User: A phenylalanine on one of this target's helices lies among the side chains of a 64-residue minibinder. The target is a phosphatidylserine decarboxylase associated domain-containing protein from Kocuria. What holds the pair together?

Target: MPEPLHPAVERVRELVESDPALRMYAIRMIEQVPTAKLYGWQHLYSLEKLLRLIHQVITLAPEFSEKSMVMTPLAGRLDWTMGTPAGFAFYRDPRVNEALKDVLNAWREYLDSPDSLYVLNDSAAGWNSEDAQRIVGMDQFVHDPSEEHWGFTSWNDFFSRHFKDGERPVAAPDEDRIITSVCESTP

Starting binder: GYEPLEPFLPQFTKEQKKEVYDRFEKVIDDFLKKHPQKSKKDIAFNFPTFFLKFLLIVLDVMQS

Computed backbone of the complex, before any changes:
Amino acid sequence: MPEPLHPAVERVRELVESDPALRMYAIRMIEQVPTAKLYGWQHLYSLEKLLRLIHQVITLAPEFSEKSMVMTPLAGRLDWTMGTPAGFAFYRDPRVNEALKDVLNAWREYLDSPDSLYVLNDSAAGWNSEDAQRIVGMDQFVHDPSEEHWGFTSWNDFFSRHFKDGERPVAAPDEDRIITSVCESTP
Amino acid sequence: GYEPLEPFLPQFTKEQKKEVYDRFEKVIDDFLKKHPQKSKKDIAFNFPTFFLKFLLIVLDVMQS
């Protein structure tokens, strides 16, 4: 028996089952995703698979990547369906919209919890890998290397890490281009 | 410049897109004010946190 869906994801499934218009939008938005977007990714054969993917994403924390952008399996699926005419109609329904906000807030709560710490490790995709140490500069931040996960309590705690005194001056004004470059690397 | 977040917005009006980006830029600006030693590069390494905030804005604006 498959794992039960998160309650907010289950609400989306129930809405689709009880409202013929929402069911038609959900079917049509999957059909409207271009076939080329599906290569190299999990296939969106059905609403059930999409909802299962959404459920799974709220238990994933970002792994380290040299491409400076961390992707989850869900991000590409949401943009593909939200970008379609039927998807726009589906996600703007107030009941679906509120359930999706609850899913996103559940993911935020996960990233605030100790369950998100598993990515703080020494593996190649971990935030203390050889490549991550070069880019992140862990020794510039207030942390406790003798503690598990360097003393951080969650992914979001790691993100909010404070520089040690004198390690980095206030950022220069022309760094705006870095965000544009990182955003361009998002599939 | 190119915005890799644009795939979320094809069905939005120009006014809705402006609202989304104005609100997202404010989120970024408010974070950088609170964390003066952080830069937009640091935001890139925590894209999921900012991606969540972007999606919440998208969901809110598409109802307006």

Model: Every structure and outcome here comes from computational modelling, with nothing measured in a lab. That phenylalanine is the target's Phe159, met by binder Phe31, Asn46 and Phe50. The binder's fourth helix lays leucines along target Leu100, Leu104 and Trp107, while its N-terminal stretch reaches target Met82 and Phe88. The starting design is the first running best.

User: What do K41E and N46H do?

Model: The design ranks level with the running best, so neither is kept. Binder position 41 stays clear of the target with either charge. Asn46 rests against target Trp155 and Phe159 and hydrogen-bonds to the tryptophan, whereas histidine only grazes them, suggesting that this bond is dispensable.

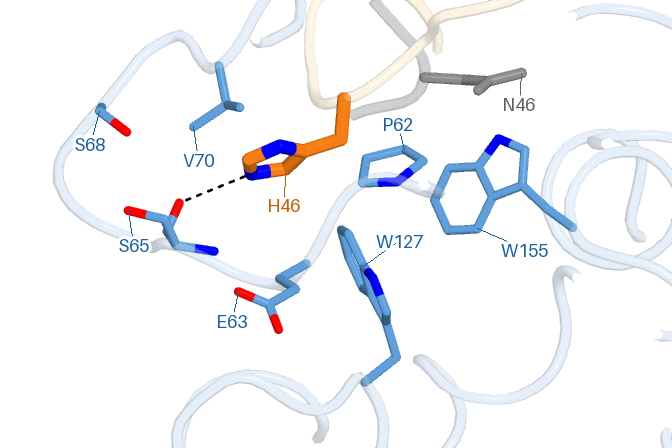
N46H near target Trp127 and Trp155, with the old side chain gray, the new one orange and target residues blue. These views use one predicted model apiece and draw its polar contacts as dashes; the text follows the consensus of the predictions, so the two can differ.

User: How about P36N with F45Y?

Model: Predicted binding is unchanged, and both are dropped. Binder Phe45 touches target Ile135; tyrosine also reaches Met69, Trp127 and Val136, and hydrogen-bonds to the Ile135 backbone. Asn36 brushes the target where proline stood clear. Binder Lys38, however, loses its bonds to the backbone of target Phe159 and Arg161, which may cancel the gains.

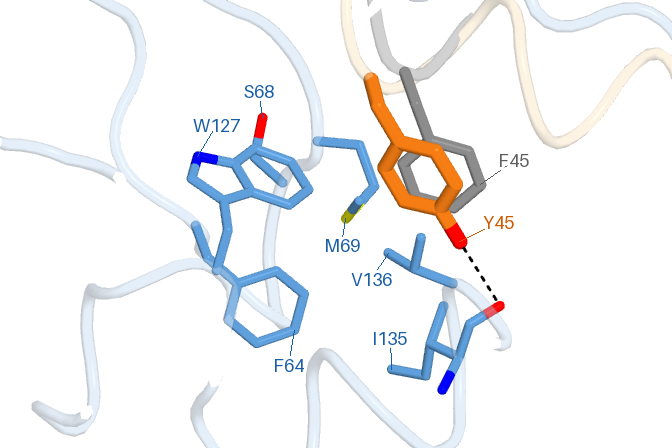
F45Y with target Met69, Trp127, Ile135 and Val136.

User: And Y2Q with P36L?

Model: This design is predicted to bind far more weakly and is discarded. Binder Tyr2 only skims target Glu184, glutamine leaves it, and Leu36 hardly reaches target Phe163. Such marginal contacts don't explain the drop. The binder does sit differently, with Pro7, Phe8 and Gln11 losing contacts to target Asp79, Leu78 and Gly83, respectively.

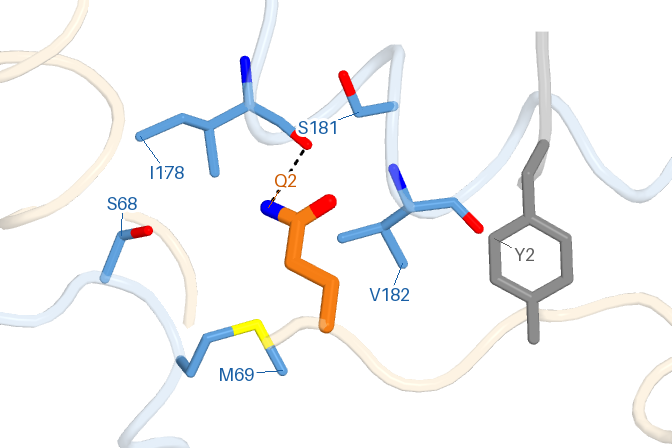
Y2Q, with the old binder overlaid on the new pose, near target Ile178, Ser181 and Val182.

User: What happens with M62L and Q63T, at the binder's C-terminus?

Model: The pair underperforms in silico and is left behind. Leucine keeps methionine's contacts with target Phe88, Tyr91 and Arg92, but the backbone hydrogen bond to Arg92 disappears. Threonine, like glutamine, lies against target Asn97. Shorter, branched side chains may seat this helix end less well, though either substitution could be responsible.

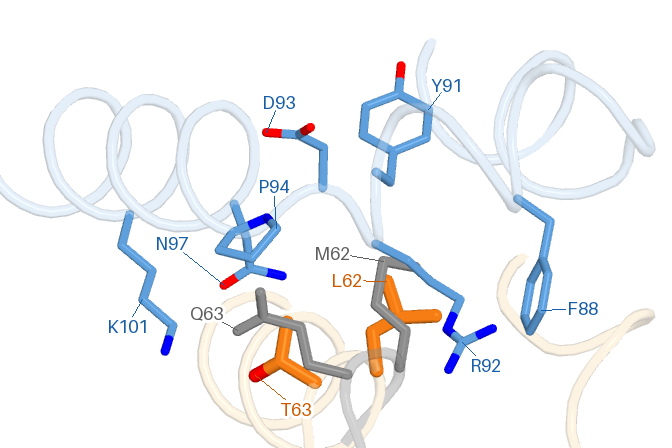
M62L and Q63T beside target Phe88, Tyr91, Arg92 and Asn97.

User: What about I43F and F45L?

Model: They leave the ranking about where it is, and the running best stands. Binder position 43 gives up a faint touch on target Phe159, and position 45 leaves target Ile135. As the binder resettles, its Thr49 picks up Phe159. The Ile135 contact seems replaceable.

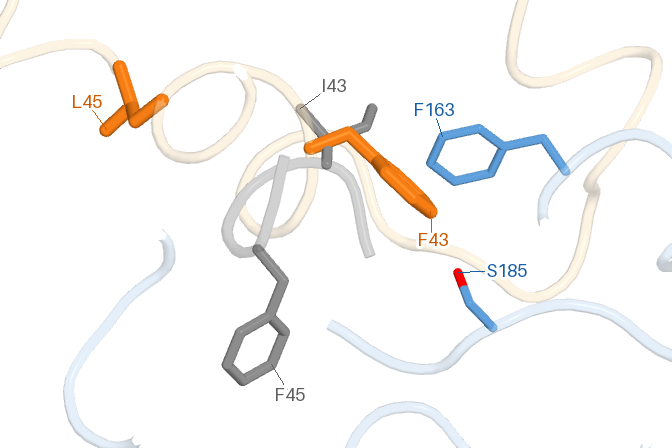
F45L and I43F, with the old binder overlaid on the new pose, and target Phe163 and Ser185.

User: How do Q11F and V27A fare?

Model: Predicted binding is about the same, so neither carries forward. Binder Gln11 hydrogen-bonds to the backbone of target Gly83 and lies across Thr84, Pro85 and Phe88. Phenylalanine covers that patch without the bond, suggesting that nonpolar contact can stand in for it. Binder position 27 is off the interface before and after.

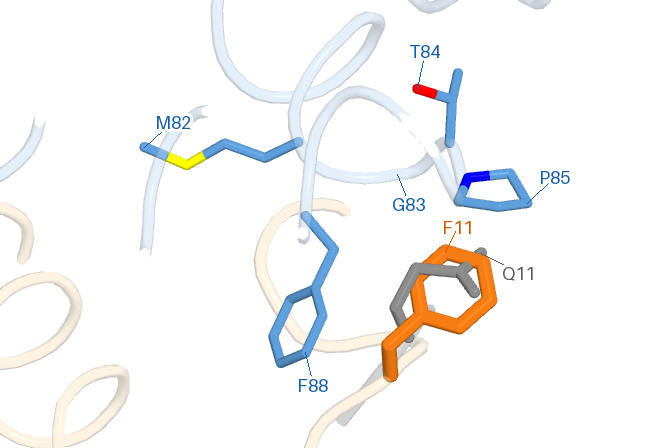
Q11F against target Gly83, Thr84, Pro85 and Phe88.

User: What comes of Q16N and S39K?

Model: The design ranks far lower and is set aside. Binder position 16 loses a slight touch on target Phe88. Lys39 presses against target Arg168, which serine only approaches, so repulsion between like charges is a possible cause. The binder also moves, separating its Phe8 from target Leu78 and its Asn46 from target Trp155 and Phe159.

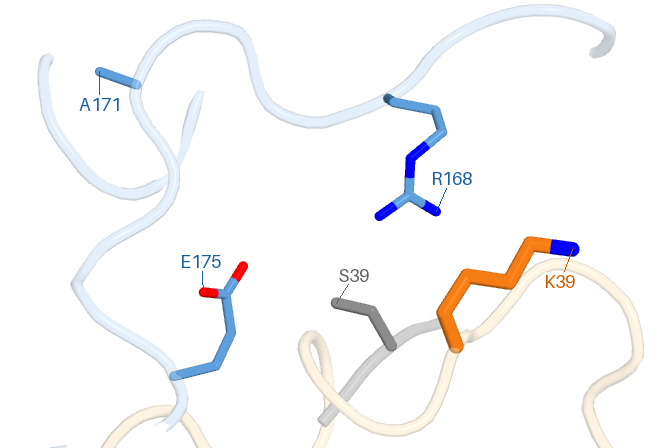
S39K with target Arg168, Ala171 and Glu175.

User: And Q11L together with L52I?

Model: This design is predicted to bind more tightly and becomes the running best, with both substitutions. Binder Leu11 trades glutamine's hydrogen bond and Pro85 contact for nonpolar packing against target Gly83, Thr84 and Phe88. Ile52 meets target Leu104, Trp107 and Arg108, just as leucine does. A closer fit at either site is plausible, but the contacts don't say which. Since Phe11 brings no gain in its own design, hydrophobicity alone seems insufficient.

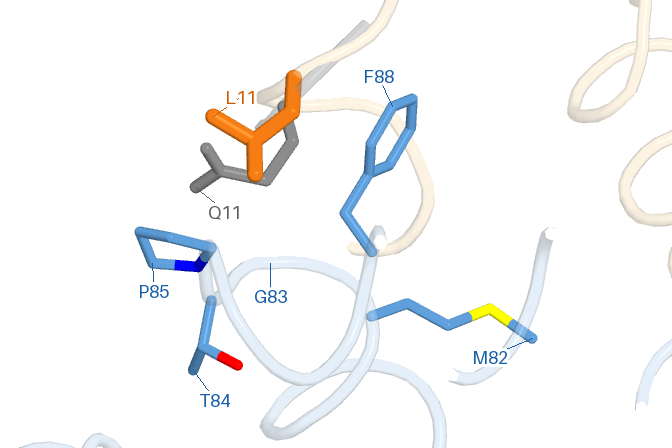
Q11L beside target Gly83, Thr84 and Phe88.

User: From there, what do I52V and D60Q do?

Model: Predicted binding is weaker, so binder Ile52 and Asp60 stay. Valine, one carbon smaller, still meets target Leu104 and Trp107 but no longer Arg108. Neutral glutamine cannot keep aspartate's salt bridge to target Lys101. The binder shifts too, and its Leu11 leaves target Gly83 and Thr84. Any of these losses could contribute.

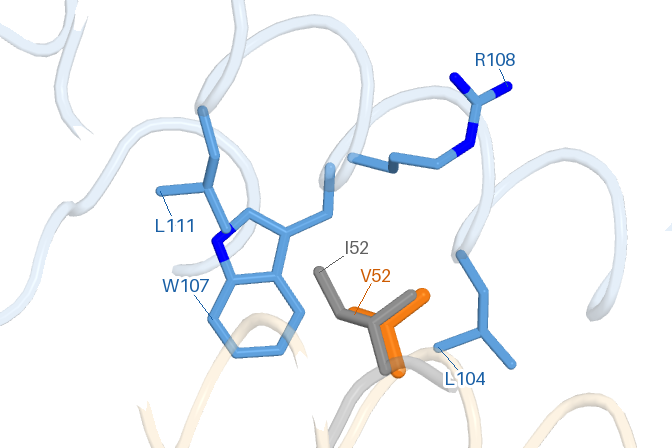
I52V among target Leu104, Trp107, Arg108 and Leu111.

User: What about N46F with M62I?

Model: The design performs on a par with the running best in silico, and neither is adopted. Binder Asn46, now bonded to the backbone of target Thr180, gives way to a ring among target Trp127, Trp155, Phe158, Phe159 and Arg161. Ile62 loses target Met82 but keeps Phe88, Tyr91 and Arg92, including the backbone bond. Either the substitutions offset each other or the added aromatic contact counts for little.

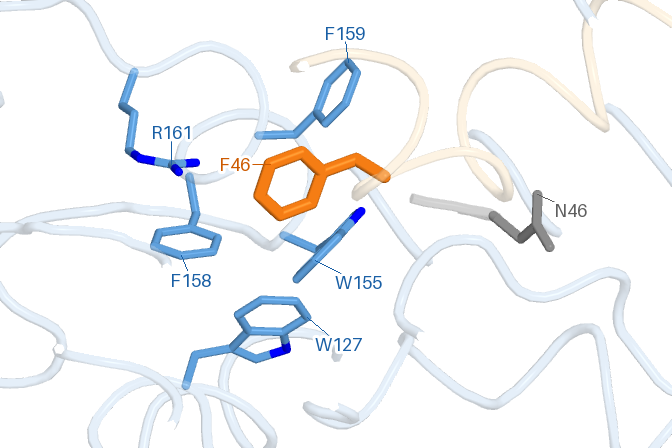
N46F, with the old binder overlaid on the new pose, among target Trp127, Trp155, Phe158, Phe159 and Arg161.

User: How do L59I and D60L turn out?

Model: Predicted binding is far weaker, and the pair is rejected. In the running best, binder Leu59 nestles against target Asn97, Leu100 and Lys101, with a backbone hydrogen bond to Asn97, while Asp60 pairs with Lys101. The new design cannot be placed reliably, so its contacts are unknown. Leucine necessarily forfeits the salt bridge, and isoleucine's branching next to the backbone may also fit poorly.

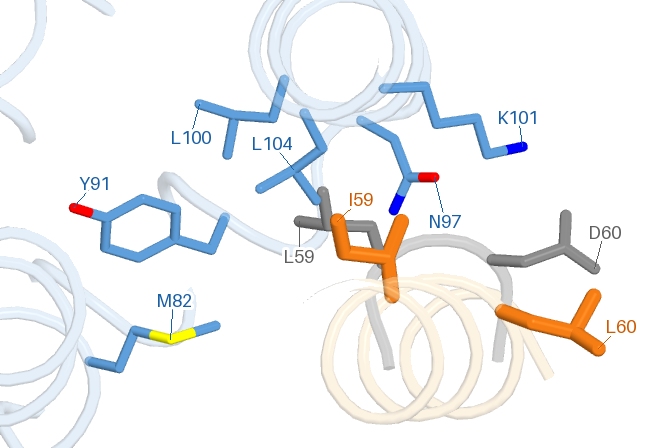
L59I and D60L with target Asn97, Leu100, Lys101 and Leu104.

User: And G1L with F51D?

Model: That design ranks lower, leaving the running best in place. Binder position 1 loses only a glancing contact with target Ile178. Phe51 lies against target Ala75 and Trp107; aspartate keeps both, adds Thr72, Pro73 and Leu74, and hydrogen-bonds to the backbone of Leu74 and Ala75. Those bonds may not repay the cost of removing a ring and burying a charge in largely nonpolar surroundings.

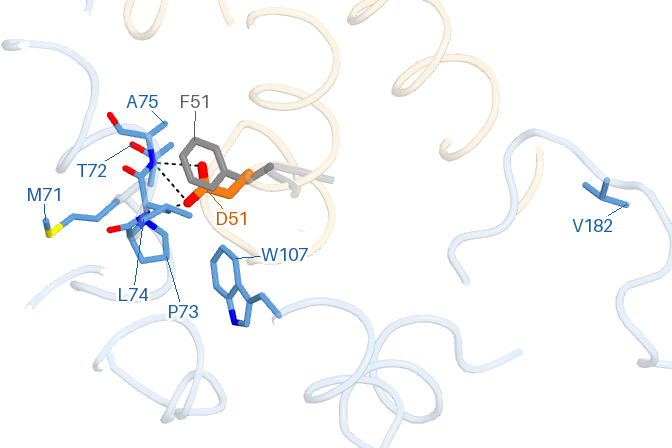
F51D beside target Thr72, Pro73, Leu74, Ala75 and Trp107.

User: What is the effect of I28V and K38Y?

Model: Together they outperform the running best in silico, and both are carried forward. Binder Lys38 hydrogen-bonds to the backbone of target Phe159 and Arg161. Tyrosine bonds to both residues too, adds packing against Phe159, and removes a positive charge near the arginine, which plausibly helps. Val28 lets go of target Ile178, so it may share the credit for a new pose: binder Pro36 and Gln37 gain target Phe163 and Phe141, respectively, while binder Asp42 loses its salt bridge to target Arg168.

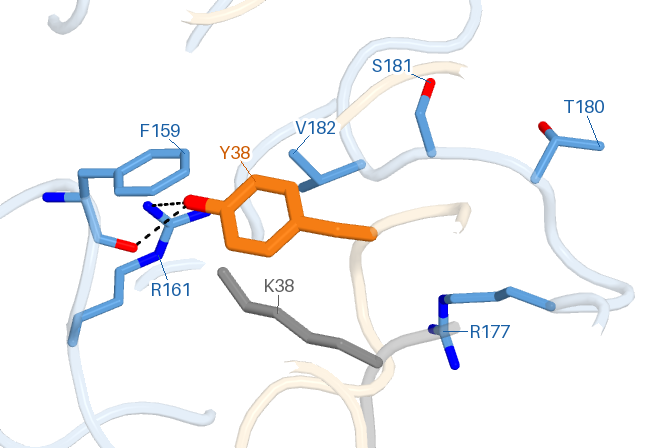
K38Y, with the old binder overlaid on the new pose, near target Phe159 and Arg161.

User: On that background, what do S39T and N46H do?

Model: The ranking holds steady, and neither is retained. Binder position 39 loses a faint contact with target Thr180. Asn46 now only brushes target Ser68 and Met71, and histidine does likewise, adding Lys67. Both positions appear peripheral in this pose.

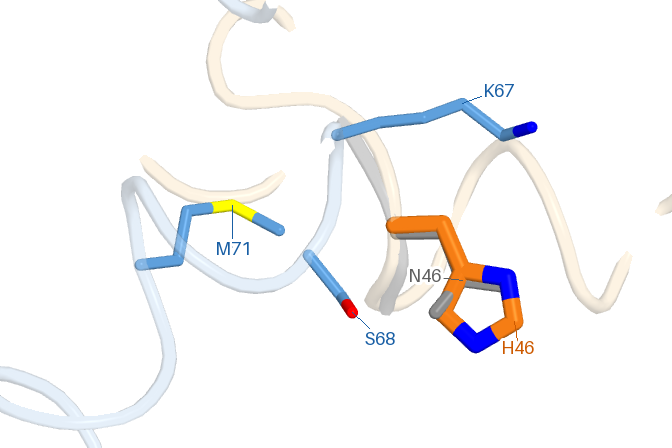
N46H near target Lys67, Ser68 and Met71.

User: What about F8L and N46D?

Model: This design is predicted to bind more weakly, so it goes no further. Binder Phe8 spans target Ala75, Leu78, Asp79 and Met82, whereas leucine reaches only Asp79 and Trp80. Asp46 replaces asparagine's light contacts with a backbone-to-backbone bond to target Thr72, and the binder repositions. Losing the ring's broad packing is a likely cause, though the new charge may also matter.

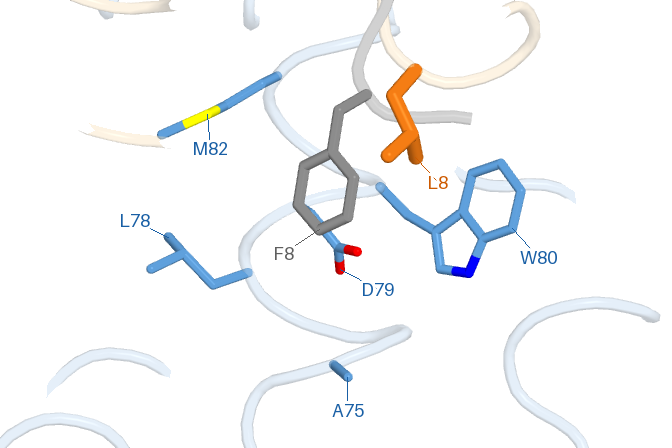
F8L with target Ala75, Leu78, Asp79, Trp80 and Met82.

User: And D42H with F47I?

Model: They underperform in silico, and neither is kept. Binder position 42 merely swaps a light touch on target Thr180 for one on Ile179. Phe47 lies against target Trp155 and Phe159; isoleucine keeps Phe159 but exchanges Trp155 for Met69. The binder moves, and its Phe8 and Pro48 lose target Ala75 and Met71, respectively. A ring may suit this aromatic pair better, though the histidine's effect cannot be separated out.

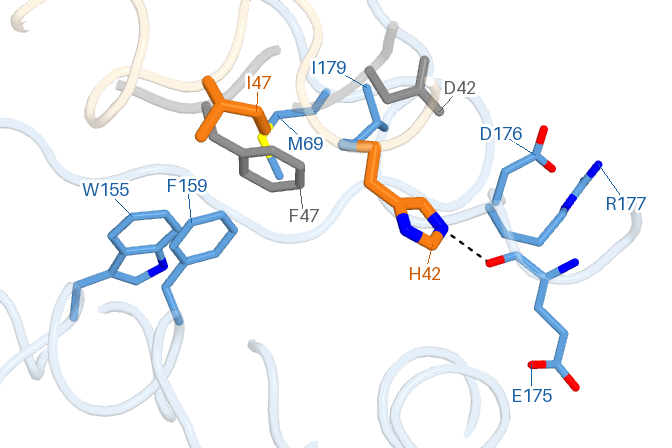
F47I and D42H with target Met69, Trp155, Phe159 and Ile179.

User: Which design comes out best overall?

Model: The one carrying Q11L, I28V, K38Y and L52I. It ranks higher than the start, and its interface is modelled with confidence.

Final binder: GYEPLEPFLPLFTKEQKKEVYDRFEKVVDDFLKKHPQYSKKDIAFNFPTFFIKFLLIVLDVMQS

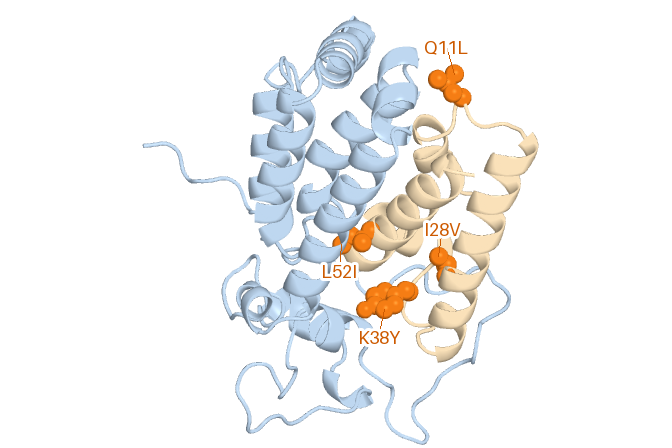
The whole final complex, with the target pale blue, the binder pale orange and side chains that differ from the start as orange spheres.

User: So what does this target want from a binder?

Model: The predictions favor broad nonpolar coverage with a few polar anchors, although paired substitutions leave each residue's share uncertain. Around target Phe159, they favor aromatic binder residues: Phe31, Tyr38, Phe47 and Phe50, with the tyrosine also bonding to target Arg161. Along target Leu100, Leu104 and Trp107, they favor binder Pro48, Phe51, Ile52, Leu55, Leu56 and Leu59, with Asp60 pairing with target Lys101. The stretch from target Ala75 to Phe88 suits a ring at binder position 8 and leucine at 11, while binder Met62 covers target Phe88 and Tyr91.

Binder positions 41, 45 and 46 tolerate some change, but extra contacts at 45 and 46 bring no predicted gain. The predictions lean against smaller side chains at binder positions 8, 47 and 52, a buried charge at 51, a lysine at 39 beside target Arg168, and losing the negative charge at 60.